Nanobody Design Against a DUF3297 Family Protein

The surface this nanobody covers combines strands, a little helix and several loops, mixing hydrophobic side chains with acidic and basic ones. It belongs to a DUF3297 family protein from Rhizobacter sp. Every structure and outcome below is a model's prediction, plausible but untested by experiment.

Target: MNEAKQAPDMPDRLSVDPRSPHHDAAVFEHEIGIRLNGKERFDVEEYCISEGWVKVPAGRALDRKGQPLTIKLKGKVEAFYR

Starting nanobody: EVQLAESGGGLVEPGGSLRLSCAASGRDIIYLPMGWGRQAPGKQRELVATINPFGATKYVDSVKGRFTISRDNAKNTVYLQMNSLKPEDTAVYYCNAIFFYSPDDYEPSWGQGTQVTVSS

The two are predicted to dock like this:
């Protein structure tokens, strides 16, 4: 019996937005943790390990399309399955 | 501007189960950490469970193993499955959306609440 929930390789870049080309629904079948500079963050919306950044929201702010405004924070990014 | 509408509360015997629902509008929850808090009479409101957009969950110790938070992004809805209920779980349960300004500076937006009463 094949395990239906086997996790794919963790992507280098991943977005929570299903409209993003960096969204991968198979990855989101699993619980994912994200660290920036060794500290886990709960507020990440997108990360890129090779480029070394995460995007986080700016409080309640939205752009003209009603999507969250984000801030890019640079540092060492780690992503992992729990 | 987020609007949160809780439902599913009620009266249940000890050991019973309830499933709470939180329908969100005004914001797409795919971008938002969401949670459930509760407030018993005479006590401060406490968070009991949270879930973020990457699926990470956190629970207070008193509910671990008994409560399960989940989200359905297509329905813009968050759930709290409450099993093995005890009288000390009696409270008004509030859904929240959590808006981060920094890891230590965040603002919850709360719903109106749904009463859960565990009593024989």
């Amino acid at each position: 019996m094949n395990e239906a929930k086997q996790a794919p390789d963790m992507p280098d870049r991943l977005s929570v937005d299903p409209r993003s080309p960096h969204h991968d629904a198979a990855v989101f079948e699993h619980e994912i943790g994200i660290r920036l500079n060794g500290k886990e963050r709960f507020d990440v919306e997108e990360y890129c390990i090779s480029e070394g950044w995460v995007k986080v929201p700016a409080g309640r702010a939205l752009d003209r399309k009603g999507q969250p405004l984000t801030i890019k924070l640079k540092g060492k990014v780690e992503a992992f399955y729990r | 501007e987020v609007q949160l509408a809780e439902s599913g509360g009620g009266l249940v015997e000890p050991g019973g189960s309830l499933r709470l629902s939180c329908a969100a509008s005004g914001r797409d929850i795919i971008y938002l950490p969401m949670g459930w808090g509760r407030q018993a009479p005479g006590k401060q409101r406490e968070l009991v469970a949270t879930i973020n957009p990457f699926g990470a969950t956190k629970y207070v110790d008193s509910v671990k193993g008994r409560f399960t938070i989940s989200r359905d992004n297509a329905k813009n809805t968050v759930y709290l499955q409450m099993n093995s209920l005890k009288p000390e779980d009696t409270a008004v349960y509030y859904c929240n959306a959590i808006f981060f300004y920094s890891p230590d500076d965040y603002e919850p937006s709360w719903g109106q609440g749904t009463q859960v009463t565990v009593s024989s």

Numbering is sequential along each chain, with no antibody scheme. Swaps are always in the binder, and each design is compared with the baseline, the best design so far, initially the starting nanobody.

1. The first design makes Tyr31→Arg in CDR1 and Lys58→Thr in CDR2. Tyr31 lies against target Val16, Glu45 and Pro68 and hydrogen-bonds to Asp17, while Lys58 touches target Phe42. Predicted affinity decreases sharply. The model finds no reliable binding position, perhaps because arginine replaces a flat ring poorly, though either swap could be responsible.

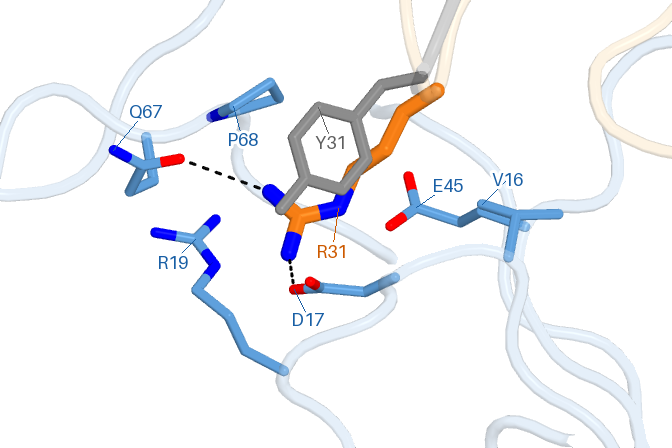
Tyr31→Arg near target Val16, Asp17 and Glu45, with the old side chain gray, the new one orange and target residues blue. These views use one predicted model apiece and draw its polar contacts as dashes; the text counts only contacts that most of the models share.

2. Asn52→Ala in CDR2 accompanies Phe99→Tyr in CDR3. Asn52 touches target Phe42 and hydrogen-bonds to its backbone; Phe99 rests on target Gly59 and Arg60. Predicted affinity increases, and this becomes the baseline. Both new residues keep their packing partners, though the hydrogen bond goes. Binder Arg27 leaves target Arg60 and Leu62, while binder Phe54, Ala56 and Asp104 reach target Glu46, Arg82 and Lys39 respectively. The smaller alanine may let the loops settle differently.

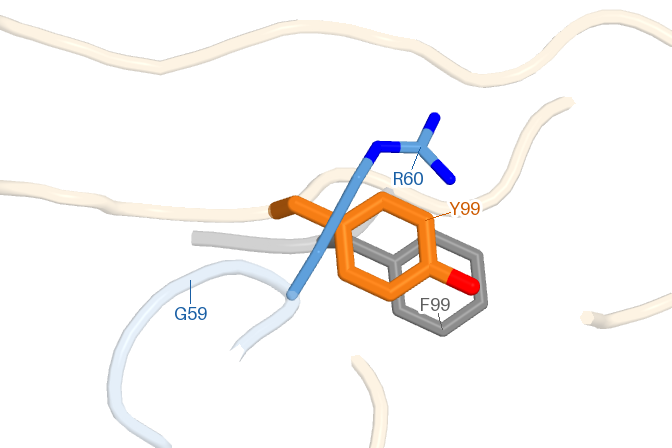
Phe99→Tyr beside target Gly59 and Arg60.

3. Next come Thr57→Asp in CDR2 and Ser109→Thr in CDR3. Thr57 grazes target Glu31 and Arg82, and Ser109 grazes target Arg60. The result is a large decrease in predicted affinity. Thr109 hydrogen-bonds to Arg60 and the Asp57 backbone to Glu31, but two negative side chains now sit close together. Their repulsion probably outweighs the new bonds.

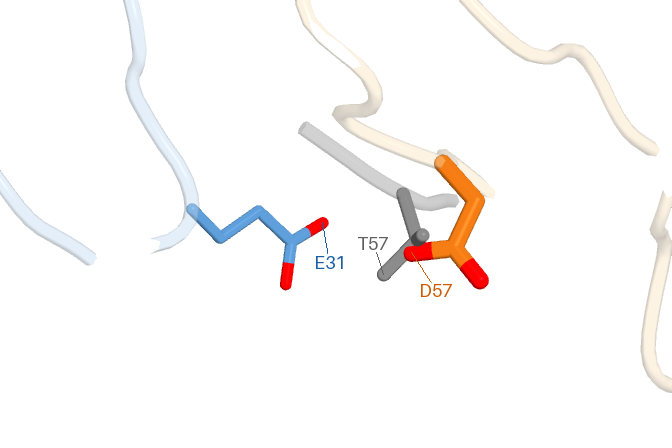
Thr57→Asp beside target Glu31.

4. Tyr31→Asp and Pro33→Ala both alter CDR1. In this baseline, Tyr31 covers target Val16 and Glu45 and hydrogen-bonds to Asp17 and Arg19; Pro33 touches target Asp43. Predicted affinity decreases greatly, and no dependable complex emerges. Aspartate would bring negative charge to an acidic patch, and losing proline may loosen the loop.

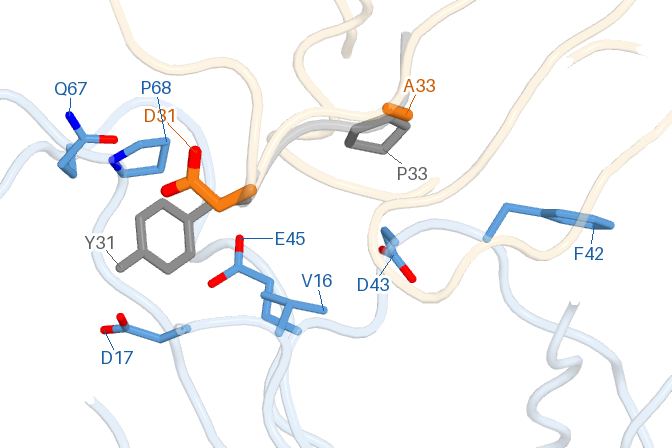
Tyr31→Asp and Pro33→Ala with target Val16, Asp17, Phe42, Asp43 and Glu45.

5. This design pairs Ile30→Thr in CDR1 with Pro108→Tyr in CDR3. Ile30 only brushes target Val16 and Pro18, and Pro108 has no consistent partner. With an increase in predicted affinity, both swaps enter the baseline. Thr30 sits against Val16, the Tyr108 backbone hydrogen-bonds to target Arg60, and binder Glu1 forms a salt bridge with that arginine. Removing proline's constraint may matter more than adding a ring.

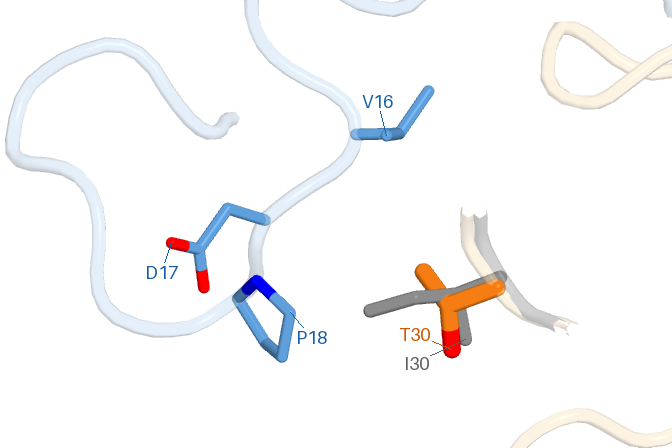
Ile30→Thr near target Val16, Asp17 and Pro18.

6. In CDR3, Tyr101→Ile joins Glu107→Arg. Tyr101 lies on target Ala58 and Gly59, and Glu107 forms a salt bridge with target Arg60. Predicted affinity decreases steeply. The binder's placement becomes uncertain, plausibly because an attractive charge pair gives way to two facing arginines.

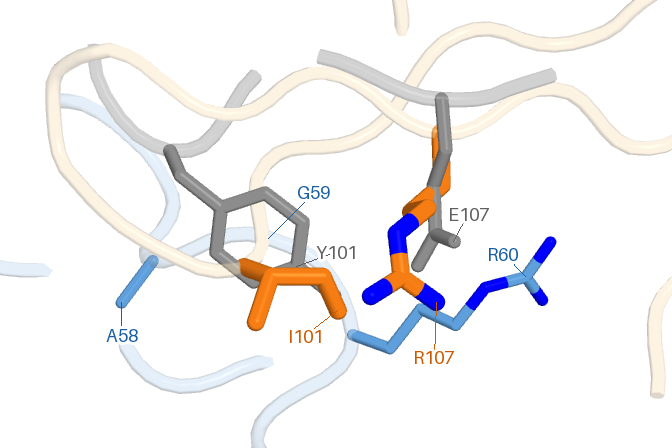
Tyr101→Ile and Glu107→Arg, overlaid on the baseline pose, near target Ala58, Gly59 and Arg60.

7. Thr50→Ser in CDR2 and Ser102→Thr in CDR3 change residues that currently have no stable target contact. Predicted affinity increases, so the pair is kept. Ser50 and binder Pro33 now meet target Phe42, binder Ala56 leaves it, and Thr102 skims target Arg41. Dropping a methyl group at position 50 may help the Phe42 ring settle.

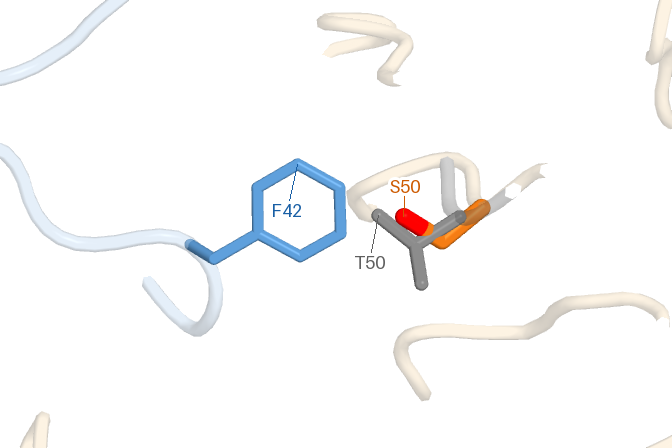
Thr50→Ser beside target Phe42.

8. Pro33→Ala returns, now with Tyr99→Phe. Pro33 contacts target Phe42 and Asp43, and Tyr99 contacts target Gly59 and Arg60. A large decrease in predicted affinity follows. Ala33 retains only Phe42, and Phe99 has no lasting contact. The backbone hydrogen bond from binder Phe100 to Gly59 and the salt bridge from binder Glu1 to Arg60 disappear, suggesting that the proline, the hydroxyl or both help position CDR3.

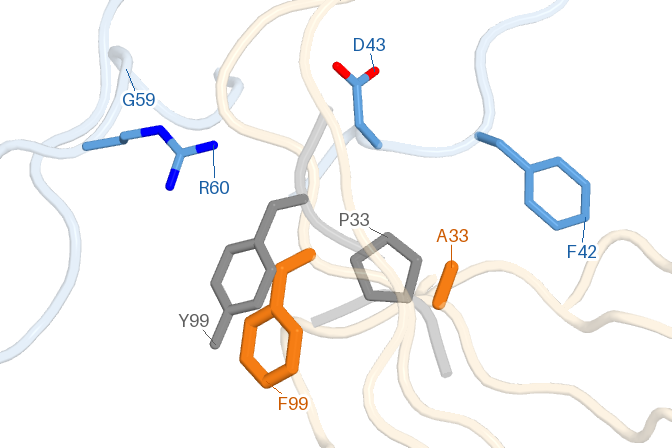
Pro33→Ala and Tyr99→Phe with target Phe42, Asp43, Gly59 and Arg60.

9. Tyr31→Phe removes a hydroxyl, and Phe54→Tyr in CDR2 adds one. Tyr31 hydrogen-bonds to target Asp17. Phe54 fills a pocket lined by target Leu14, Val16, Phe28, Ile32, Ile34, Val44 and Tyr47, with a backbone hydrogen bond to Ile32. Predicted affinity decreases drastically, leaving no trustworthy pose. The pair probably removes a useful polar group while burying another among hydrophobic side chains.

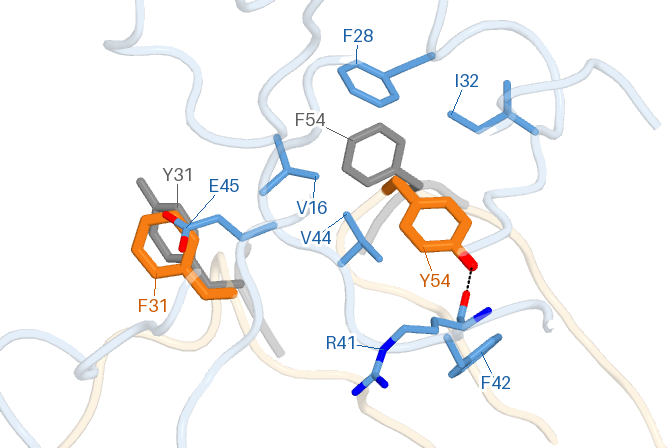
Phe54→Tyr and Tyr31→Phe with target Val16, Phe28, Ile32, Val44 and Glu45.

10. Ser50→Thr and Ala52→Asn restore starting residues where serine and alanine both touch target Phe42. In predicted affinity, this brings a large decrease. Both still touch Phe42, and Asn52 regains its hydrogen bond, but binder Phe54 loses its backbone bond to target Ile32 and binder Thr30 leaves target Val16. Extra bulk here may disturb the neighboring fit.

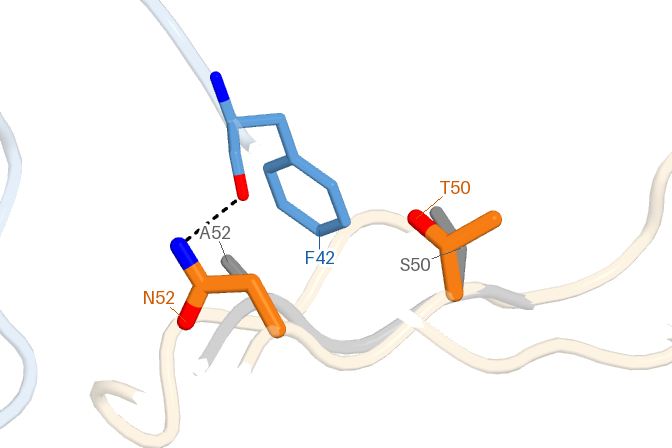
Ala52→Asn and Ser50→Thr beside target Phe42.

11. Tyr101→Gln and Thr102→Val change neighbors in CDR3. Tyr101 rests on target Gly59, and Thr102 lightly contacts target Arg41. Predicted affinity decreases substantially. Gln101 only grazes Gly59 and Arg60, Val102 meets target Ile71, and binder Pro103 loses target Lys39. The loop seems to shift, and binder Ser50 and Thr57 also lose packing.

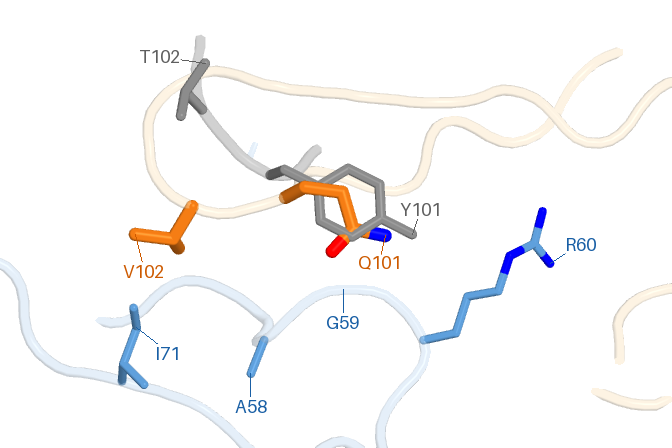
Tyr101→Gln and Thr102→Val with target Gly59, Arg60 and Ile71.

12. Phe54→Lys is combined with Asp104→Thr in CDR3. Phe54 occupies the hydrophobic pocket, and Asp104 pairs with target Lys39. The decrease in predicted affinity is large, and the model cannot place the binder with confidence. Burying a charge is likely costly, and threonine cannot form the salt bridge.

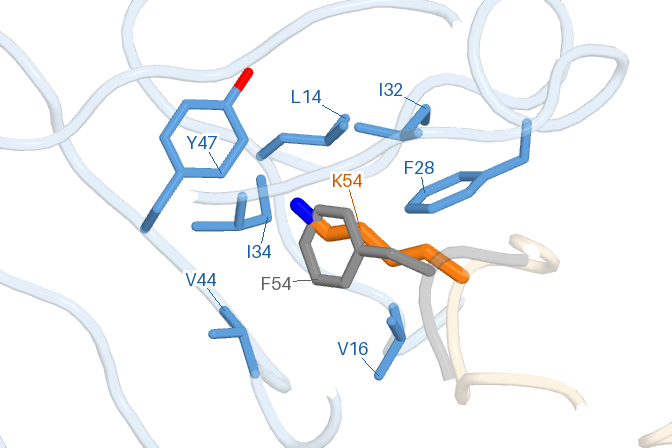
Phe54→Lys, overlaid on the baseline pose, among target Leu14, Val16, Phe28, Ile32 and Ile34.

13. Phe54→Ile and Asp104→Glu change the same pocket residue and the same partner of target Lys39. Predicted affinity decreases by a wide margin. Glu104 keeps the salt bridge, but Ile54 loses target Val44, Glu45, Glu46 and the backbone bond to Ile32. Binder Tyr108 also loses its bond to target Arg60. Hydrophobicity alone seems insufficient; the pocket probably needs the ring's shape.

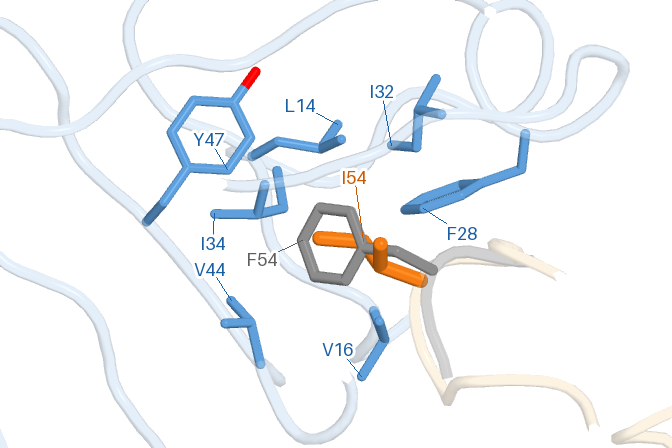
Phe54→Ile among target Leu14, Val16, Phe28, Ile32, Val44 and Tyr47.

14. Pro103→Lys and Glu107→Ile both sit in CDR3. Pro103 lies against target Lys39 and Arg41, and Glu107 pairs with target Arg60. Predicted affinity decreases heavily, with no credible binding position. Lysine would face positive charges while isoleucine removes a salt bridge, so both may contribute.

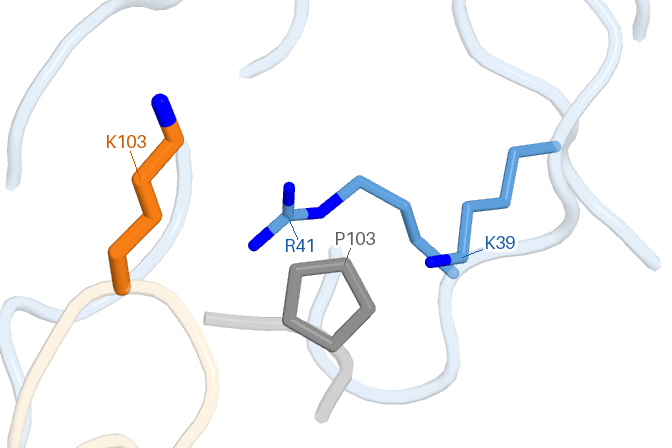
Pro103→Lys, overlaid on the baseline pose, near target Lys39 and Arg41.

15. Ala52→Arg and Gly55→Arg put two arginines in CDR2. Ala52 touches target Phe42, and Gly55 brushes target Glu31 and Ile32. There is a steep decrease in predicted affinity. Arg55 hydrogen-bonds to the backbone of target Phe28, but Arg52 approaches the like-charged target Arg82. Binder Ser50 and Lys58 lose Phe42, which suggests crowding as well as repulsion.

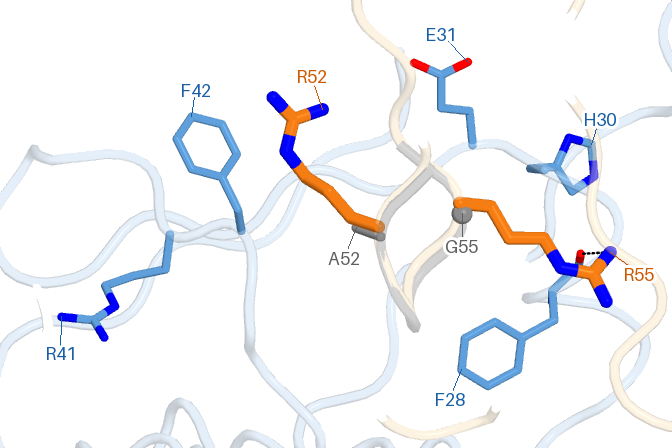
Gly55→Arg and Ala52→Arg with target Phe28, Glu31, Arg41 and Phe42.

16. Arg27→Gly in CDR1 comes with Phe54→His. Arg27 now leans on target Pro68, and Phe54 fills the pocket. Predicted affinity decreases sharply, and no convincing complex forms. Histidine's smaller, polar ring probably suits the pocket poorly, although removing the arginine could also matter.

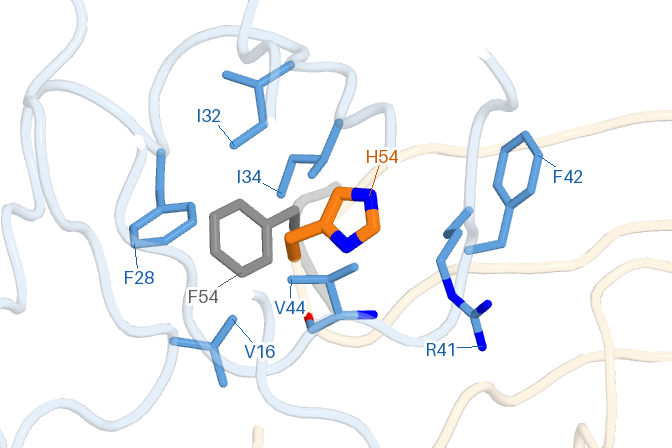
Phe54→His among target Val16, Phe28, Ile32, Ile34 and Val44.

17. Gly55→Tyr is paired with Glu107→Asp. Gly55 makes glancing contact with target Glu31 and Ile32, and Glu107 forms the salt bridge to target Arg60. Predicted affinity increases, giving a new baseline. Tyr55 packs against target Phe28 and Glu31, Asp107 preserves the bridge, and binder Ser109 gains a hydrogen bond to Arg60. The ring may cover unused surface, while the shorter acid may draw CDR3 closer.

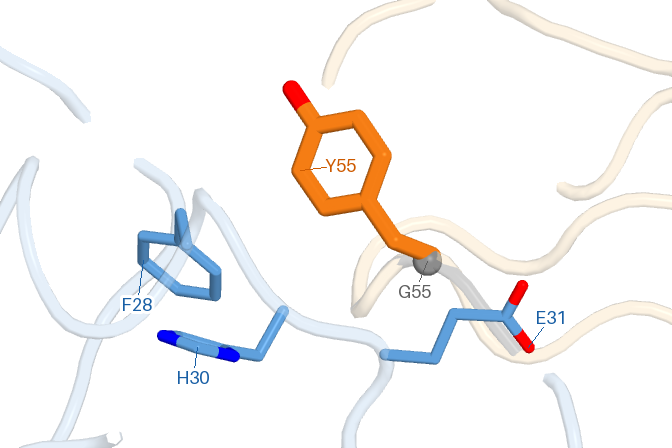
Gly55→Tyr near target Phe28, His30 and Glu31.

18. Tyr101→Phe and Thr102→Val each replace a hydroxyl-bearing side chain with a nonpolar one. Tyr101 lies on target Gly59, and Thr102 grazes target Arg41. Predicted affinity shows a large decrease. Phe101 keeps Gly59, but Val102 again meets target Ile71, and binder Pro103 loses target Lys39 and Arg41. The resemblance to design 11 suggests that valine pulls the loop away, though it is never tested alone.

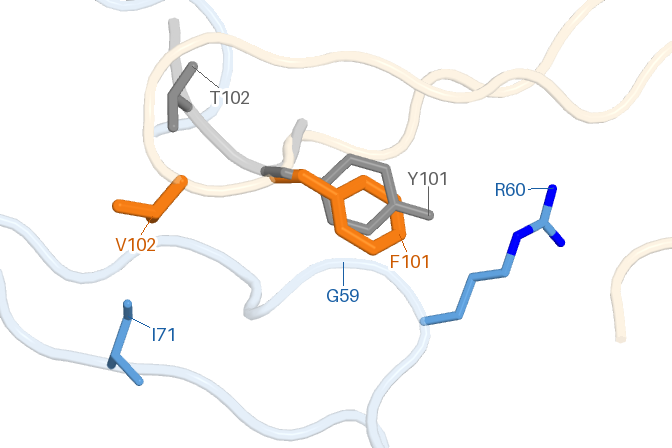
Tyr101→Phe and Thr102→Val with target Gly59, Arg60 and Ile71.

19. Arg27→Lys and Ala52→Asp change residues touching target Pro68 and Phe42 respectively. Predicted affinity decreases greatly, and the binder has no reliable placement. Aspartate may be too large or polar beside Phe42; the contacts do not reveal what lysine contributes.

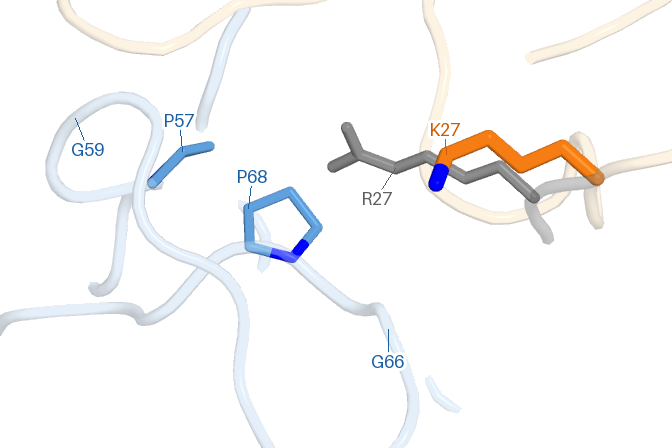
Arg27→Lys near target Pro57, Gly59, Gly66 and Pro68.

Design 17 is the best overall, with a confidently modelled interface and a large increase in predicted affinity over the start. It carries Ile30→Thr, Thr50→Ser, Asn52→Ala, Gly55→Tyr, Phe99→Tyr, Ser102→Thr, Glu107→Asp and Pro108→Tyr.

Final nanobody: EVQLAESGGGLVEPGGSLRLSCAASGRDITYLPMGWGRQAPGKQRELVASIAPFYATKYVDSVKGRFTISRDNAKNTVYLQMNSLKPEDTAVYYCNAIYFYTPDDYDYSWGQGTQVTVSS

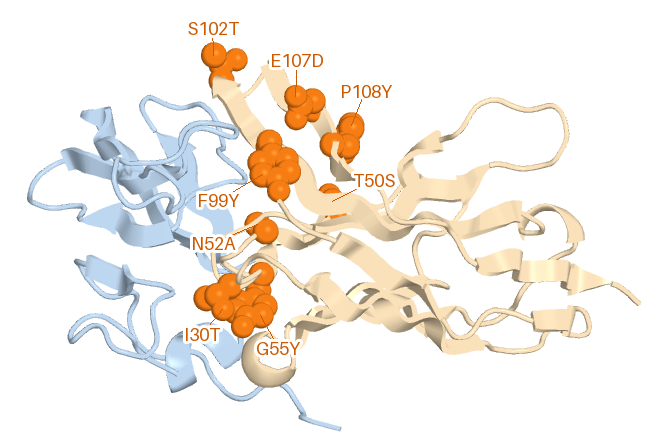
The final complex, with the target pale blue, the binder pale orange and side chains that differ from the start as orange spheres.

Because the swaps come in pairs, each position's role remains an inference. The predictions favor phenylalanine at binder position 54 in the hydrophobic pocket, with tyrosine at 55 against target Phe28 and tyrosine at 31 reaching target Val16 and Asp17. Around target Phe42, they favor proline at binder position 33 and small residues at 50 and 52. In CDR3, they favor aromatic residues at 99 to 101 along target Gly59, threonine at 102, proline at 103, and acids at 104 and 107 facing target Lys39 and Arg60, with the backbone at 108 also bonding to Arg60. They disfavor polar or non-aromatic replacements in the pocket, bulk at binder position 52, valine at 102, acids beside target Asp17 or Glu31, and positive charge facing target Lys39, Arg41, Arg60 or Arg82.